Biochemist: The target is a type II toxin-antitoxin system VapC family toxin from uncultured Parolsenella sp.

Target sequence: MSMVIDTNVWIDMFDGDRPHSPSSIKSLQGLSRCGVDLLFAVTSVKDVHYMLMNKLKHVIREDTGTLEPSALAAASSYANACIEMMNSQATAIGVDMSDVWLAEKYCKQFSDFEDCLVIAAARRAHADCIVTNDERFLRQRLFAAMRPEEALCLAKG

Starting minibinder: MDPKYMKMILNYFIQKLLDFVRGADDDDDDEDDEEELERLAEELRNAESQDELDEVFKKLLDRIMNR

The predicted pose of the binder on its target:
Amino acid sequence: MSMVIDTNVWIDMFDGDRPHSPSSIKSLQGLSRCGVDLLFAVTSVKDVHYMLMNKLKHVIREDTGTLEPSALAAASSYANACIEMMNSQATAIGVDMSDVWLAEKYCKQFSDFEDCLVIAAARRAHADCIVTNDERFLRQRLFAAMRPEEALCLAKG
Amino acid sequence: MDPKYMKMILNYFIQKLLDFVRGADDDDDDEDDEEELERLAEELRNAESQDELDEVFKKLLDRIMNR
Repeated sequence: MSMVIDTNVWIDMFDGDRPHSPSSIKSLQGLSRCGVDLLFAVTSVKDVHYMLMNKLKHVIREDTGTLEPSALAAASSYANACIEMMNSQATAIGVDMSDVWLAEKYCKQFSDFEDCLVIAAARRAHADCIVTNDERFLRQRLFAAMRPEEALCLAKG
Repeated sequence: MDPKYMKMILNYFIQKLLDFVRGADDDDDDEDDEEELERLAEELRNAESQDELDEVFKKLLDRIMNR
């Protein structure tokens, strides 16, 4: 059983301030204990890194009123370690040109091109579902998508 | 290097995890989790070297994914 973990769920793992962080952490830990193969689209890595850097800059600026070079270095070190952990605990789906061609077709029905790329990658990898908290992604019918807690129920069942 | 920023970041997320564990008071596994996170917060307060900070960081990340 394999599941593609969407960007917003990875960010929930590393940003405890997010409303879905508790359920996402608990659910991904449960999926790993069930022996589910966790996958991610390689393009999610840049988004996770970018979002973490923005969060960490915000946290530091709110506390100190400034962003010194050493603060940026610490933020970068944290974000890089999170990406390393992501890559150690899950498997990247590489990019393929066929994903672009399929995403162009899907975009006629579902407007978010980046999500269409994730769907195309998930289909090529033969994943059982995509795990996400994005409401628009959950409503589309191109590929099976569910919330982290629902994915955990499926894996247990 | 200036350890204060890494301490700030680690403390921020350790406290968010503590808030999560304390807020989920119906979960049987959370009492051990809270004790471990409190111990990690104490280790962070006492960390003075990069090696000590790296150890705290490794423990935090392991806890996020390997529990």

Structural biologist: All structures and binding changes here are computed predictions, unconfirmed by measurement.

Biochemist: What does the first step, D54K, do?

Structural biologist: Binder Asp54, in helix 3, has no lasting contact with the target. Predicted affinity falls. Lysine makes none either, so the contacts don't explain the loss.

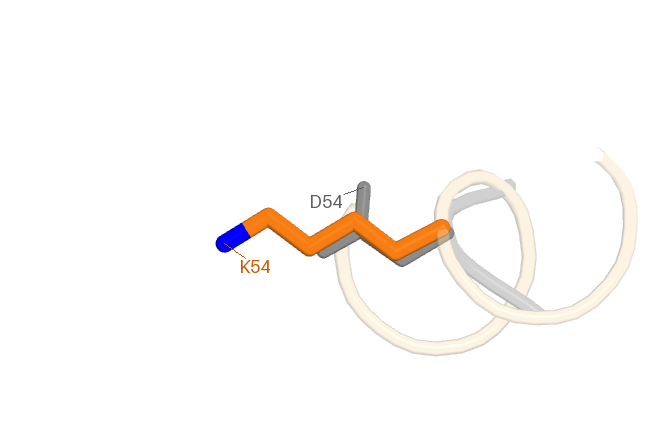
D54K, with the old side chain gray and the new orange; target residues, blue in close-ups, are too distant to appear. In every panel, a dashed line is a polar contact in that particular model; a bond that most other predictions lack is treated as absent in the text.

Biochemist: What about M8Q+Y12H+R63E?

Structural biologist: In binder helix 1, Met8 rests against target Ile60, Asp63 and Thr64, while Tyr12 touches target Val59 and hydrogen-bonds to Asp17 and Lys55. In helix 3, Arg63 bonds through its backbone to target Gln29. The variant ranks about the same. Gln8 hydrogen-bonds to target Asp63 and the backbone of Val59 and Ile60, His12 keeps the Asp17 bond, and Glu63 keeps the backbone bond. New polar contacts may offset lost packing.

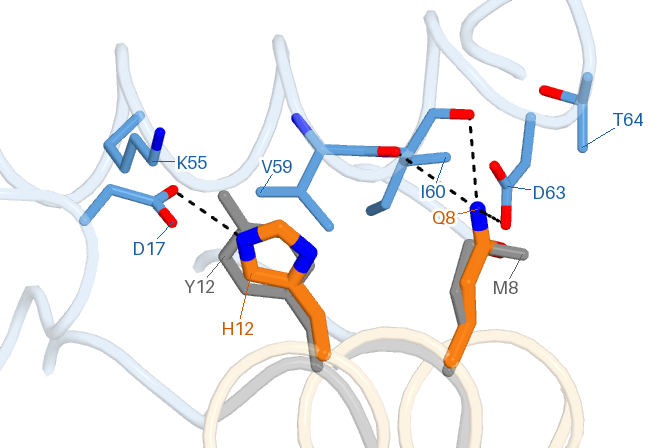
M8Q+Y12H near target Asp17, Lys55, Val59 and Asp63.

Biochemist: And M6T+L17I?

Structural biologist: Both are in helix 1, where Met6 contacts target Ala74 and Leu17 grazes target Ile25. Predicted affinity drops sharply, and the binder cannot be placed reliably. Both replacements branch near the backbone, which may weaken the helix.

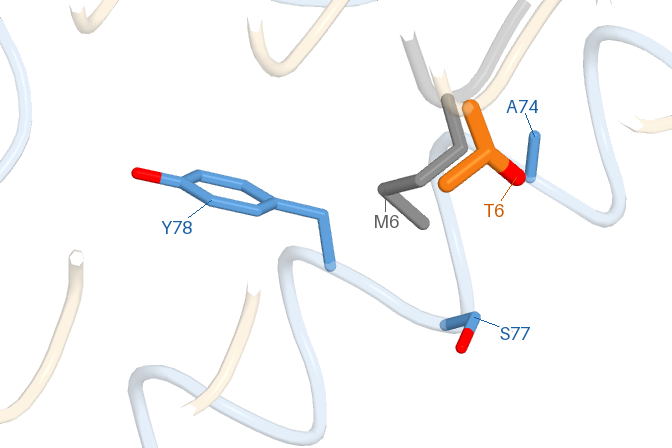
M6T beside target Ala74, Ser77 and Tyr78.

Biochemist: How does L10E+F13D fare?

Structural biologist: Binder Leu10 and Phe13, in helix 1, both lean on target Tyr78, and Phe13 also meets target Asp15 and Leu56. The pair is predicted to destabilize the complex severely. No dependable binding geometry emerges, plausibly because burying carboxylates against leucine and tyrosine is costly.

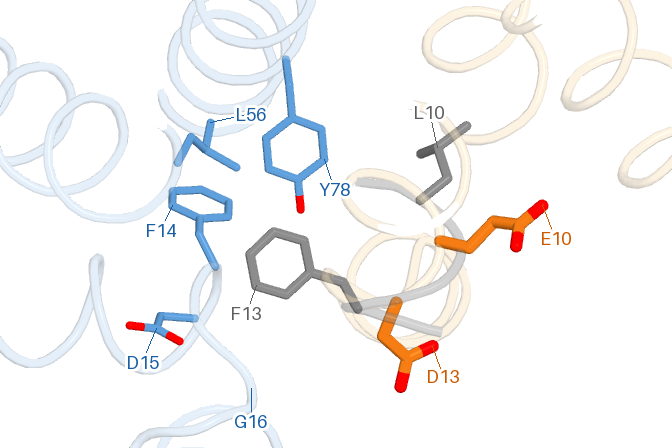
L10E+F13D with target Asp15, Leu56 and Tyr78.

Biochemist: What happens with D2E+L17Y+R67G?

Structural biologist: The old residues only brush the target: Asp2, in a terminal loop, at Ser70; Leu17 at Ile25; and Arg67, at the other end, at Gln29 and Arg33. Predicted affinity rises, and this becomes the working design. Tyr17 packs against target Ile25 and hydrogen-bonds to the Met13 backbone. Glu2 contacts target Ser70, though near the like charge of Glu68, and Gly67 remains marginal. Binder Tyr12 loses target Lys55. Tyrosine's combination of ring and hydroxyl could explain the gain, but no mutation is isolated.

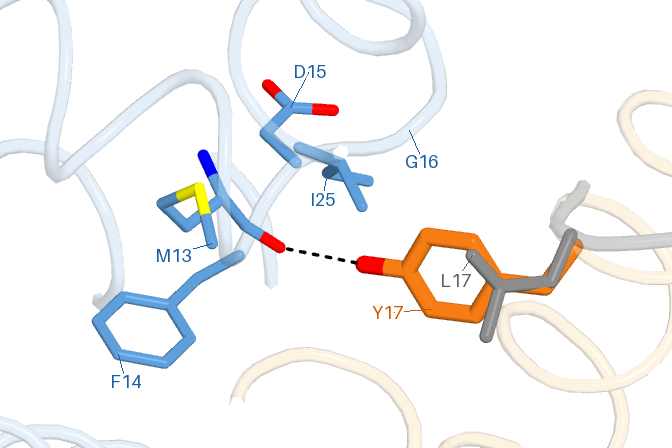
L17Y beside target Met13 and Ile25.

Biochemist: What comes of M8E+I9K?

Structural biologist: Binder Met8 lies against target Ile60, Asp63 and Thr64, and its neighbor Ile9 nestles among target Leu56, Ile60, Ala74 and Tyr78. This ranks far worse, with no trustworthy placement. The nonpolar surroundings of position 9 probably cannot compensate for stripping water from a lysine, though Glu8 may contribute.

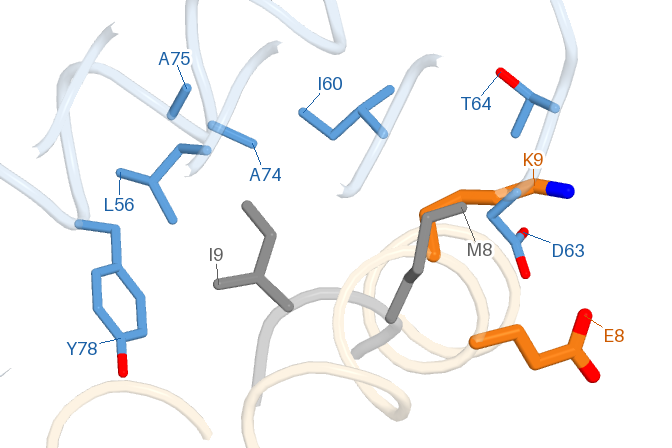
M8E+I9K overlaid on the earlier design's pose, near target Leu56, Ile60, Asp63 and Tyr78.

Biochemist: And M6I+I9M+L10Y?

Structural biologist: All three old residues touch target Tyr78. Binder Met6 and Ile9 also reach target Ala74, and Ile9 adds Leu56 and Ile60. Predicted affinity decreases greatly, and the binding arrangement is uncertain. No charge is added, so this patch seems sensitive to shape as well.

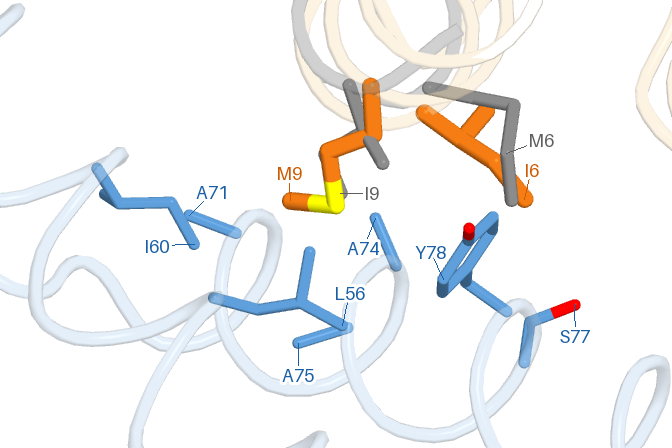
M6I+I9M among target Leu56, Ile60, Ala74 and Tyr78.

Biochemist: What does M8I+Y12H give?

Structural biologist: Binder Met8 still meets target Ile60, Asp63 and Thr64, while Tyr12 bonds to target Asp17 and touches Val59. The pair is expected to enhance affinity and is carried forward. Ile8 touches only Asp63, and His12 retains the Asp17 bond and Val59 contact. Binder Met65 gains target Met13, while binder Met6 loses target Ala74. With less packing at the mutated sites, the contacts offer no clear explanation.

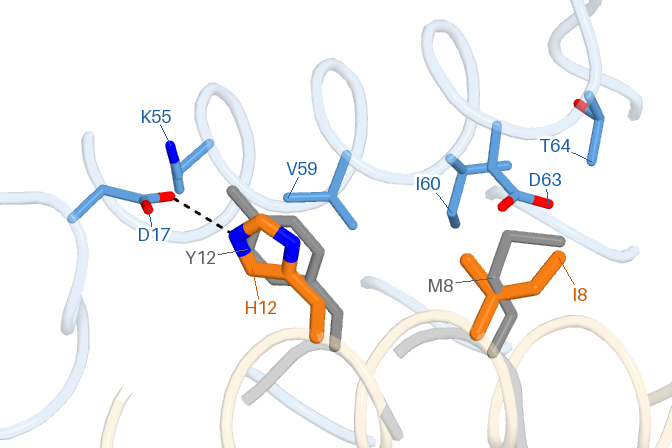
M8I+Y12H near target Asp17, Val59, Ile60 and Asp63.

Biochemist: How about D62M?

Structural biologist: Binder Asp62, in helix 3, just skims target Met85. Predicted affinity is essentially unchanged, so the working design stays. Met62 does settle against Met85, but this apparently peripheral contact adds little.

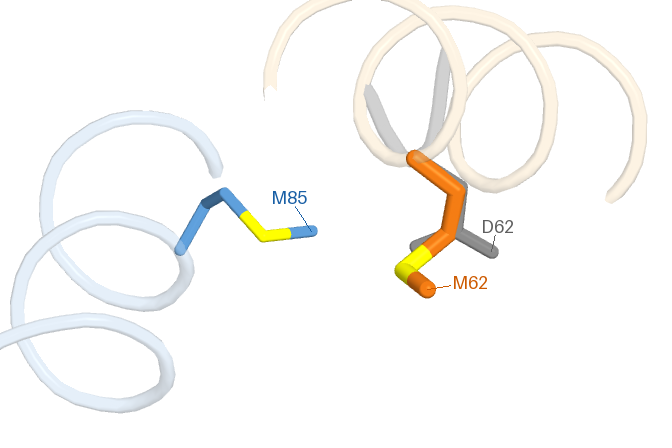
D62M beside target Met85.

Biochemist: Where does Y5F+H12Y+L61K land?

Structural biologist: Tyr5, in helix 1, contacts target Ile60, Ser70 and Ala71 and hydrogen-bonds to Glu68. Binder His12 meets target Asp17 and Val59, and Leu61, in helix 3, sits against target Phe14, Ala81 and Met85. The variant ranks much worse. Phe5 keeps its packing but lacks the hydroxyl for Glu68, Tyr12 bonds to target Asp17 and Lys55, and Lys61 retains only Met85. The missing bond and a charge in a hydrophobic patch are both plausible causes.

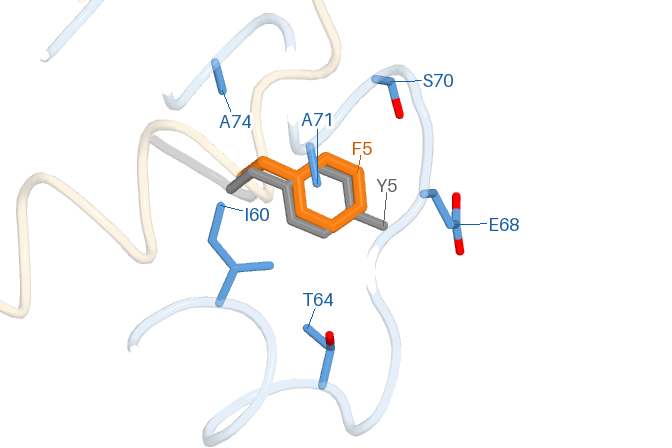
Y5F with target Ile60, Glu68, Ser70 and Ala71.

Biochemist: And D26G?

Structural biologist: Asp26, in a binder loop, lightly touches target Lys26. Predicted affinity holds level, and the mutation is not kept. Gly26 has no persistent contact, and binder Tyr17 loses a bond it now makes to target Gln29. The loop contact seems dispensable.

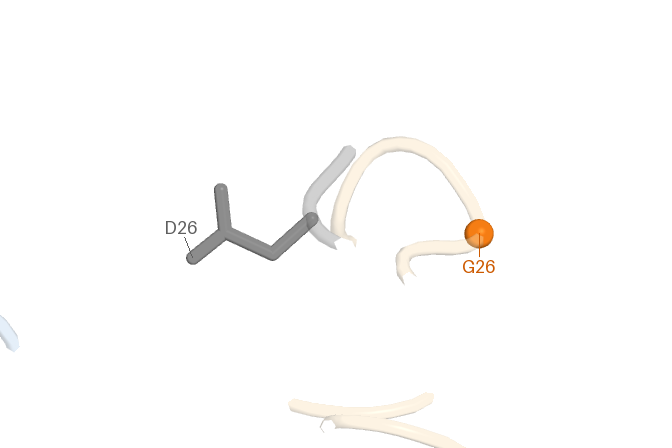
D26G, with the old binder overlaid on the new pose and no target residue close enough to draw.

Biochemist: What is the effect of K16L+R63D?

Structural biologist: Lys16, in helix 1, lies along target Gly16 and forms a salt bridge with Asp17, while binder Arg63 has its backbone bond to target Gln29. The pair is expected to reduce affinity. Leu16 preserves the packing without the salt bridge, and binder Asp63 hardly reaches Gln29. Binder His12 also loses its Asp17 bond, and Leu61 loses target Phe14 and Met85. Leaving Asp17 without these polar partners may be costly, though either mutation could be responsible.

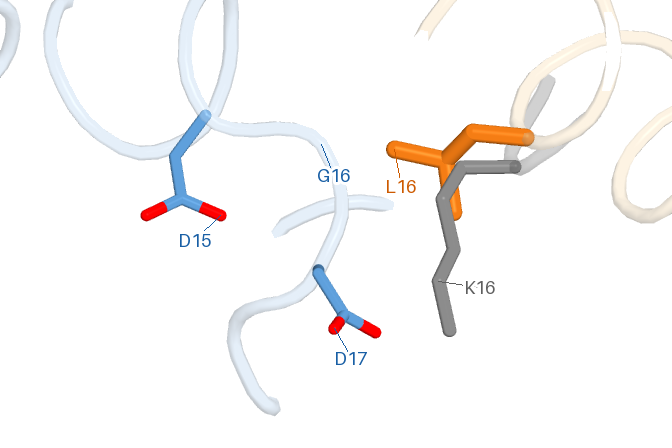
K16L beside target Asp15, Gly16 and Asp17.

Biochemist: What about I64F?

Structural biologist: Ile64, in helix 3, touches target Met13 and bonds through its backbone to Gln29. Predicted affinity decreases. Phe64 keeps both and adds target Phe14, Ile25 and Met85, but binder Leu61 loses Phe14 and Met85, and binder Tyr17 loses its Gln29 bond. The larger ring may gain its contacts by displacing its neighbors.

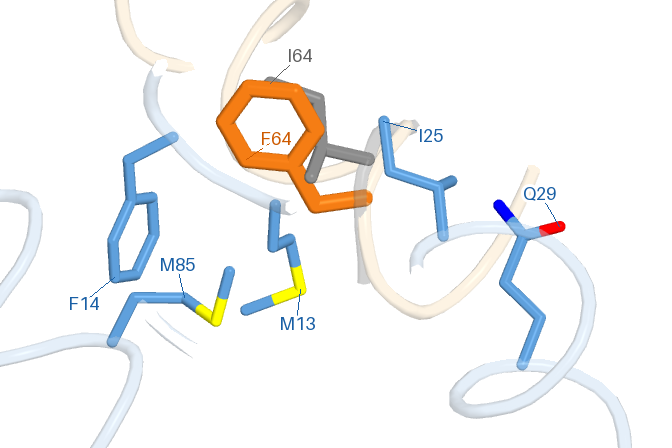
I64F among target Met13, Phe14, Ile25, Gln29 and Met85.

Biochemist: And F57A?

Structural biologist: Phe57, in helix 3, rests on target Tyr78 and Ala81. The mutation is predicted to stabilize the complex and joins the working design. Ala57 touches only Tyr78, but binder Met6 gains target Ala74 and Ser77, and binder Phe20 gains target Ile25. Removing bulk may let helix 1 sit more snugly.

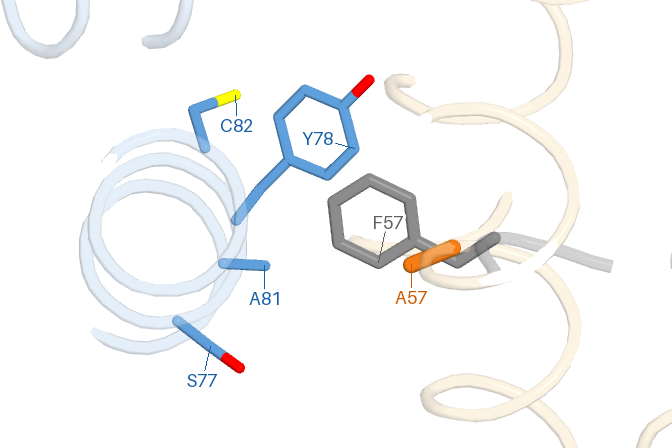
F57A near target Tyr78 and Ala81.

Biochemist: How does H12Y+D27E+I64V compare?

Structural biologist: Binder His12 engages target Asp17 and Val59, Ile64 engages target Met13 and Gln29, and Asp27, in helix 2, has no regular partner. The variant ranks level with the working design. Tyr12 and Val64 reproduce the old contacts and Glu27 stays free, suggesting that positions 12 and 64 accept these similar side chains.

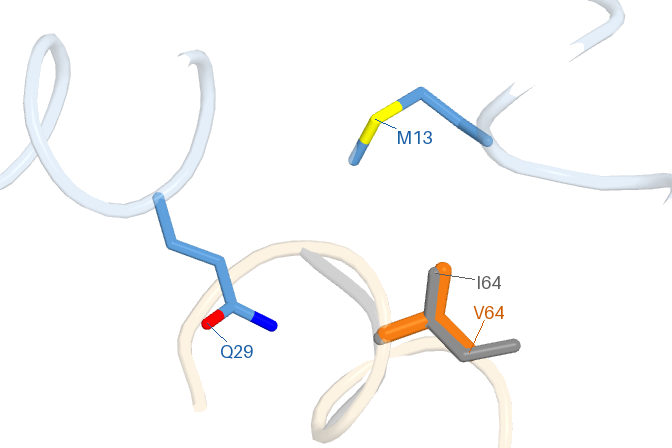
I64V beside target Met13 and Gln29.

Biochemist: What does D27E+A41L do?

Structural biologist: Neither Asp27 nor Ala41, both in helix 2, consistently touches the target. Predicted affinity hardly moves. The replacements also stay off the interface, which probably explains it, although binder Met65 loses target Phe14.

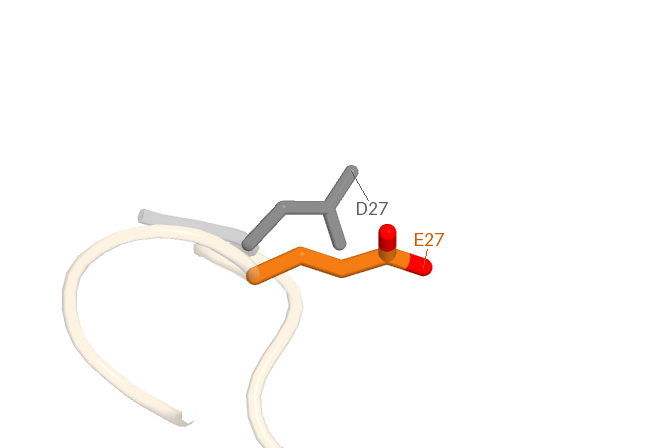
D27E, with no target residue near enough to draw.

Biochemist: And M1S+I64V?

Structural biologist: Binder Met1, in the terminal loop, covers target Ala73 and Ala74, and Ile64 still meets target Met13 and Gln29. No appreciable affinity change is expected, so the working design stands. Ser1 keeps only Ala73, Val64 keeps both partners, and binder Met65 again loses target Phe14. A large side chain seems unnecessary at position 1.

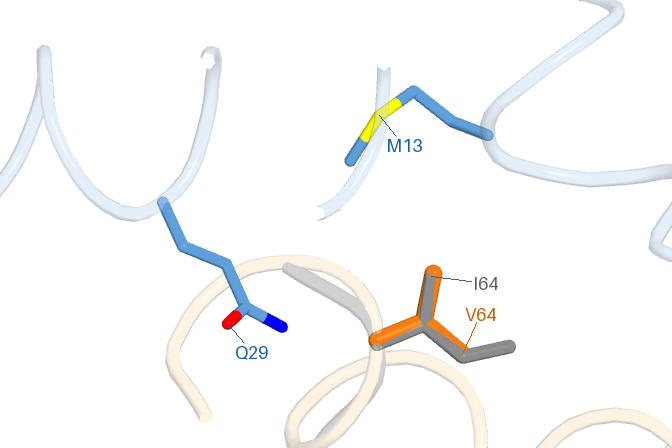
I64V with target Met13 and Gln29.

Biochemist: What happens with L61E?

Structural biologist: Binder Leu61 is now surrounded by target Phe14, Tyr78, Ala81, Cys82 and Met85. Predicted affinity falls steeply. Glu61 retains only Met85, binder Ala57 loses Tyr78, and binder His12 loses its bond to target Asp17. Together with the earlier lysine variant, this single mutation suggests that the pocket disfavors charge of either sign.

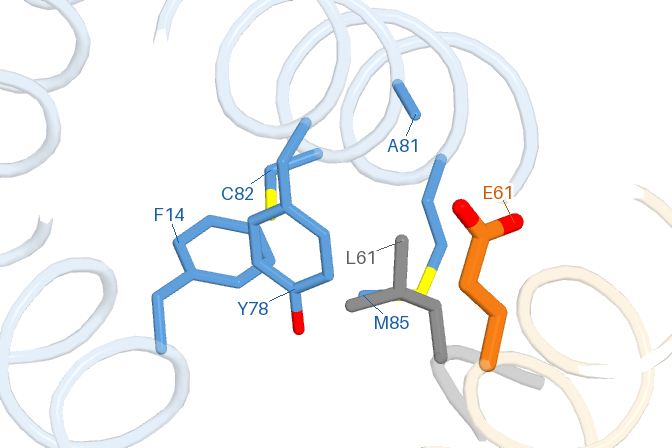
L61E among target Phe14, Tyr78, Ala81, Cys82 and Met85.

Biochemist: How about M1L+Y5W+I9P?

Structural biologist: Binder Met1 touches target Ala73 and Ala74; Tyr5 meets target Ile60, Glu68, Ser70 and Ala71; and Ile9 sits among target Leu56, Ile60, Ala74 and Tyr78. This step ranks far worse and yields no reliable arrangement. Proline lacks a backbone amide hydrogen and probably disrupts helix 1, while tryptophan may crowd its site.

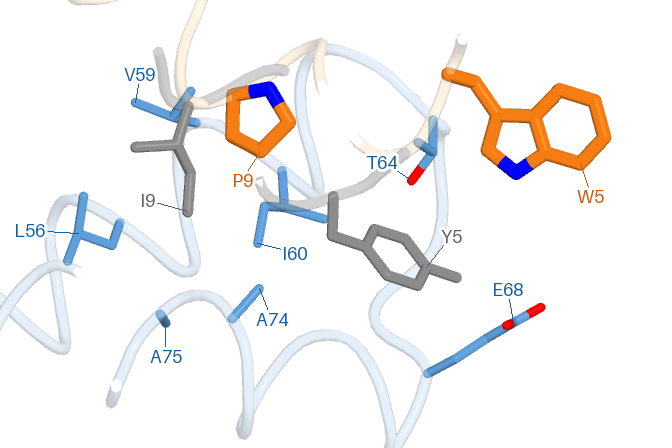
Y5W+I9P overlaid on the earlier design's pose, near target Leu56, Ile60, Glu68 and Ala74.

Biochemist: Which design is best overall?

Structural biologist: The one carrying D2E+M8I+Y12H+L17Y+F57A+R67G. It ranks far better than the start, and its interface is predicted with confidence.

Final sequence: MEPKYMKIILNHFIQKYLDFVRGADDDDDDEDDEEELERLAEELRNAESQDELDEVAKKLLDRIMNG

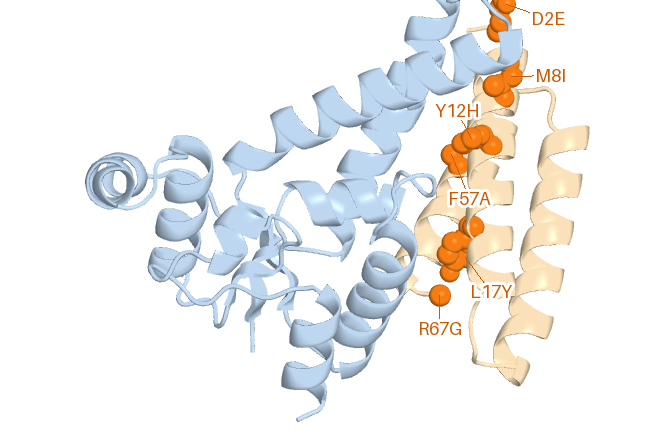
The final complex, with the target pale blue, the binder pale orange and side chains that differ from the start as orange spheres.

Biochemist: So what does this target want from a binder?

Structural biologist: The predictions favor a closely fitted hydrophobic face built from helices 1 and 3. Binder Met6, Ile9, Leu10 and Phe13 gather around target Tyr78, while binder Leu61 and Met65 cover target Phe14 and Met85. Extra bulk can hurt: alanine outranks phenylalanine at binder position 57, and position 64 suits isoleucine or valine over phenylalanine.

Around that core, they favor polar partners: binder Tyr5 for target Glu68, Lys16 and a histidine or tyrosine at 12 for target Asp17, and Tyr17 beside target Ile25 and Gln29. These preferences, like those in the helix 1 core, come from combined mutations and are individually less certain.

The predictions argue against charge at position 61 and probably at 9, 10 and 13, against proline in helix 1, and against reshaping several core residues together. The mutations tried in helix 2 and the loop before it make little difference, but lysine at 54 is disfavored even without a lasting target contact.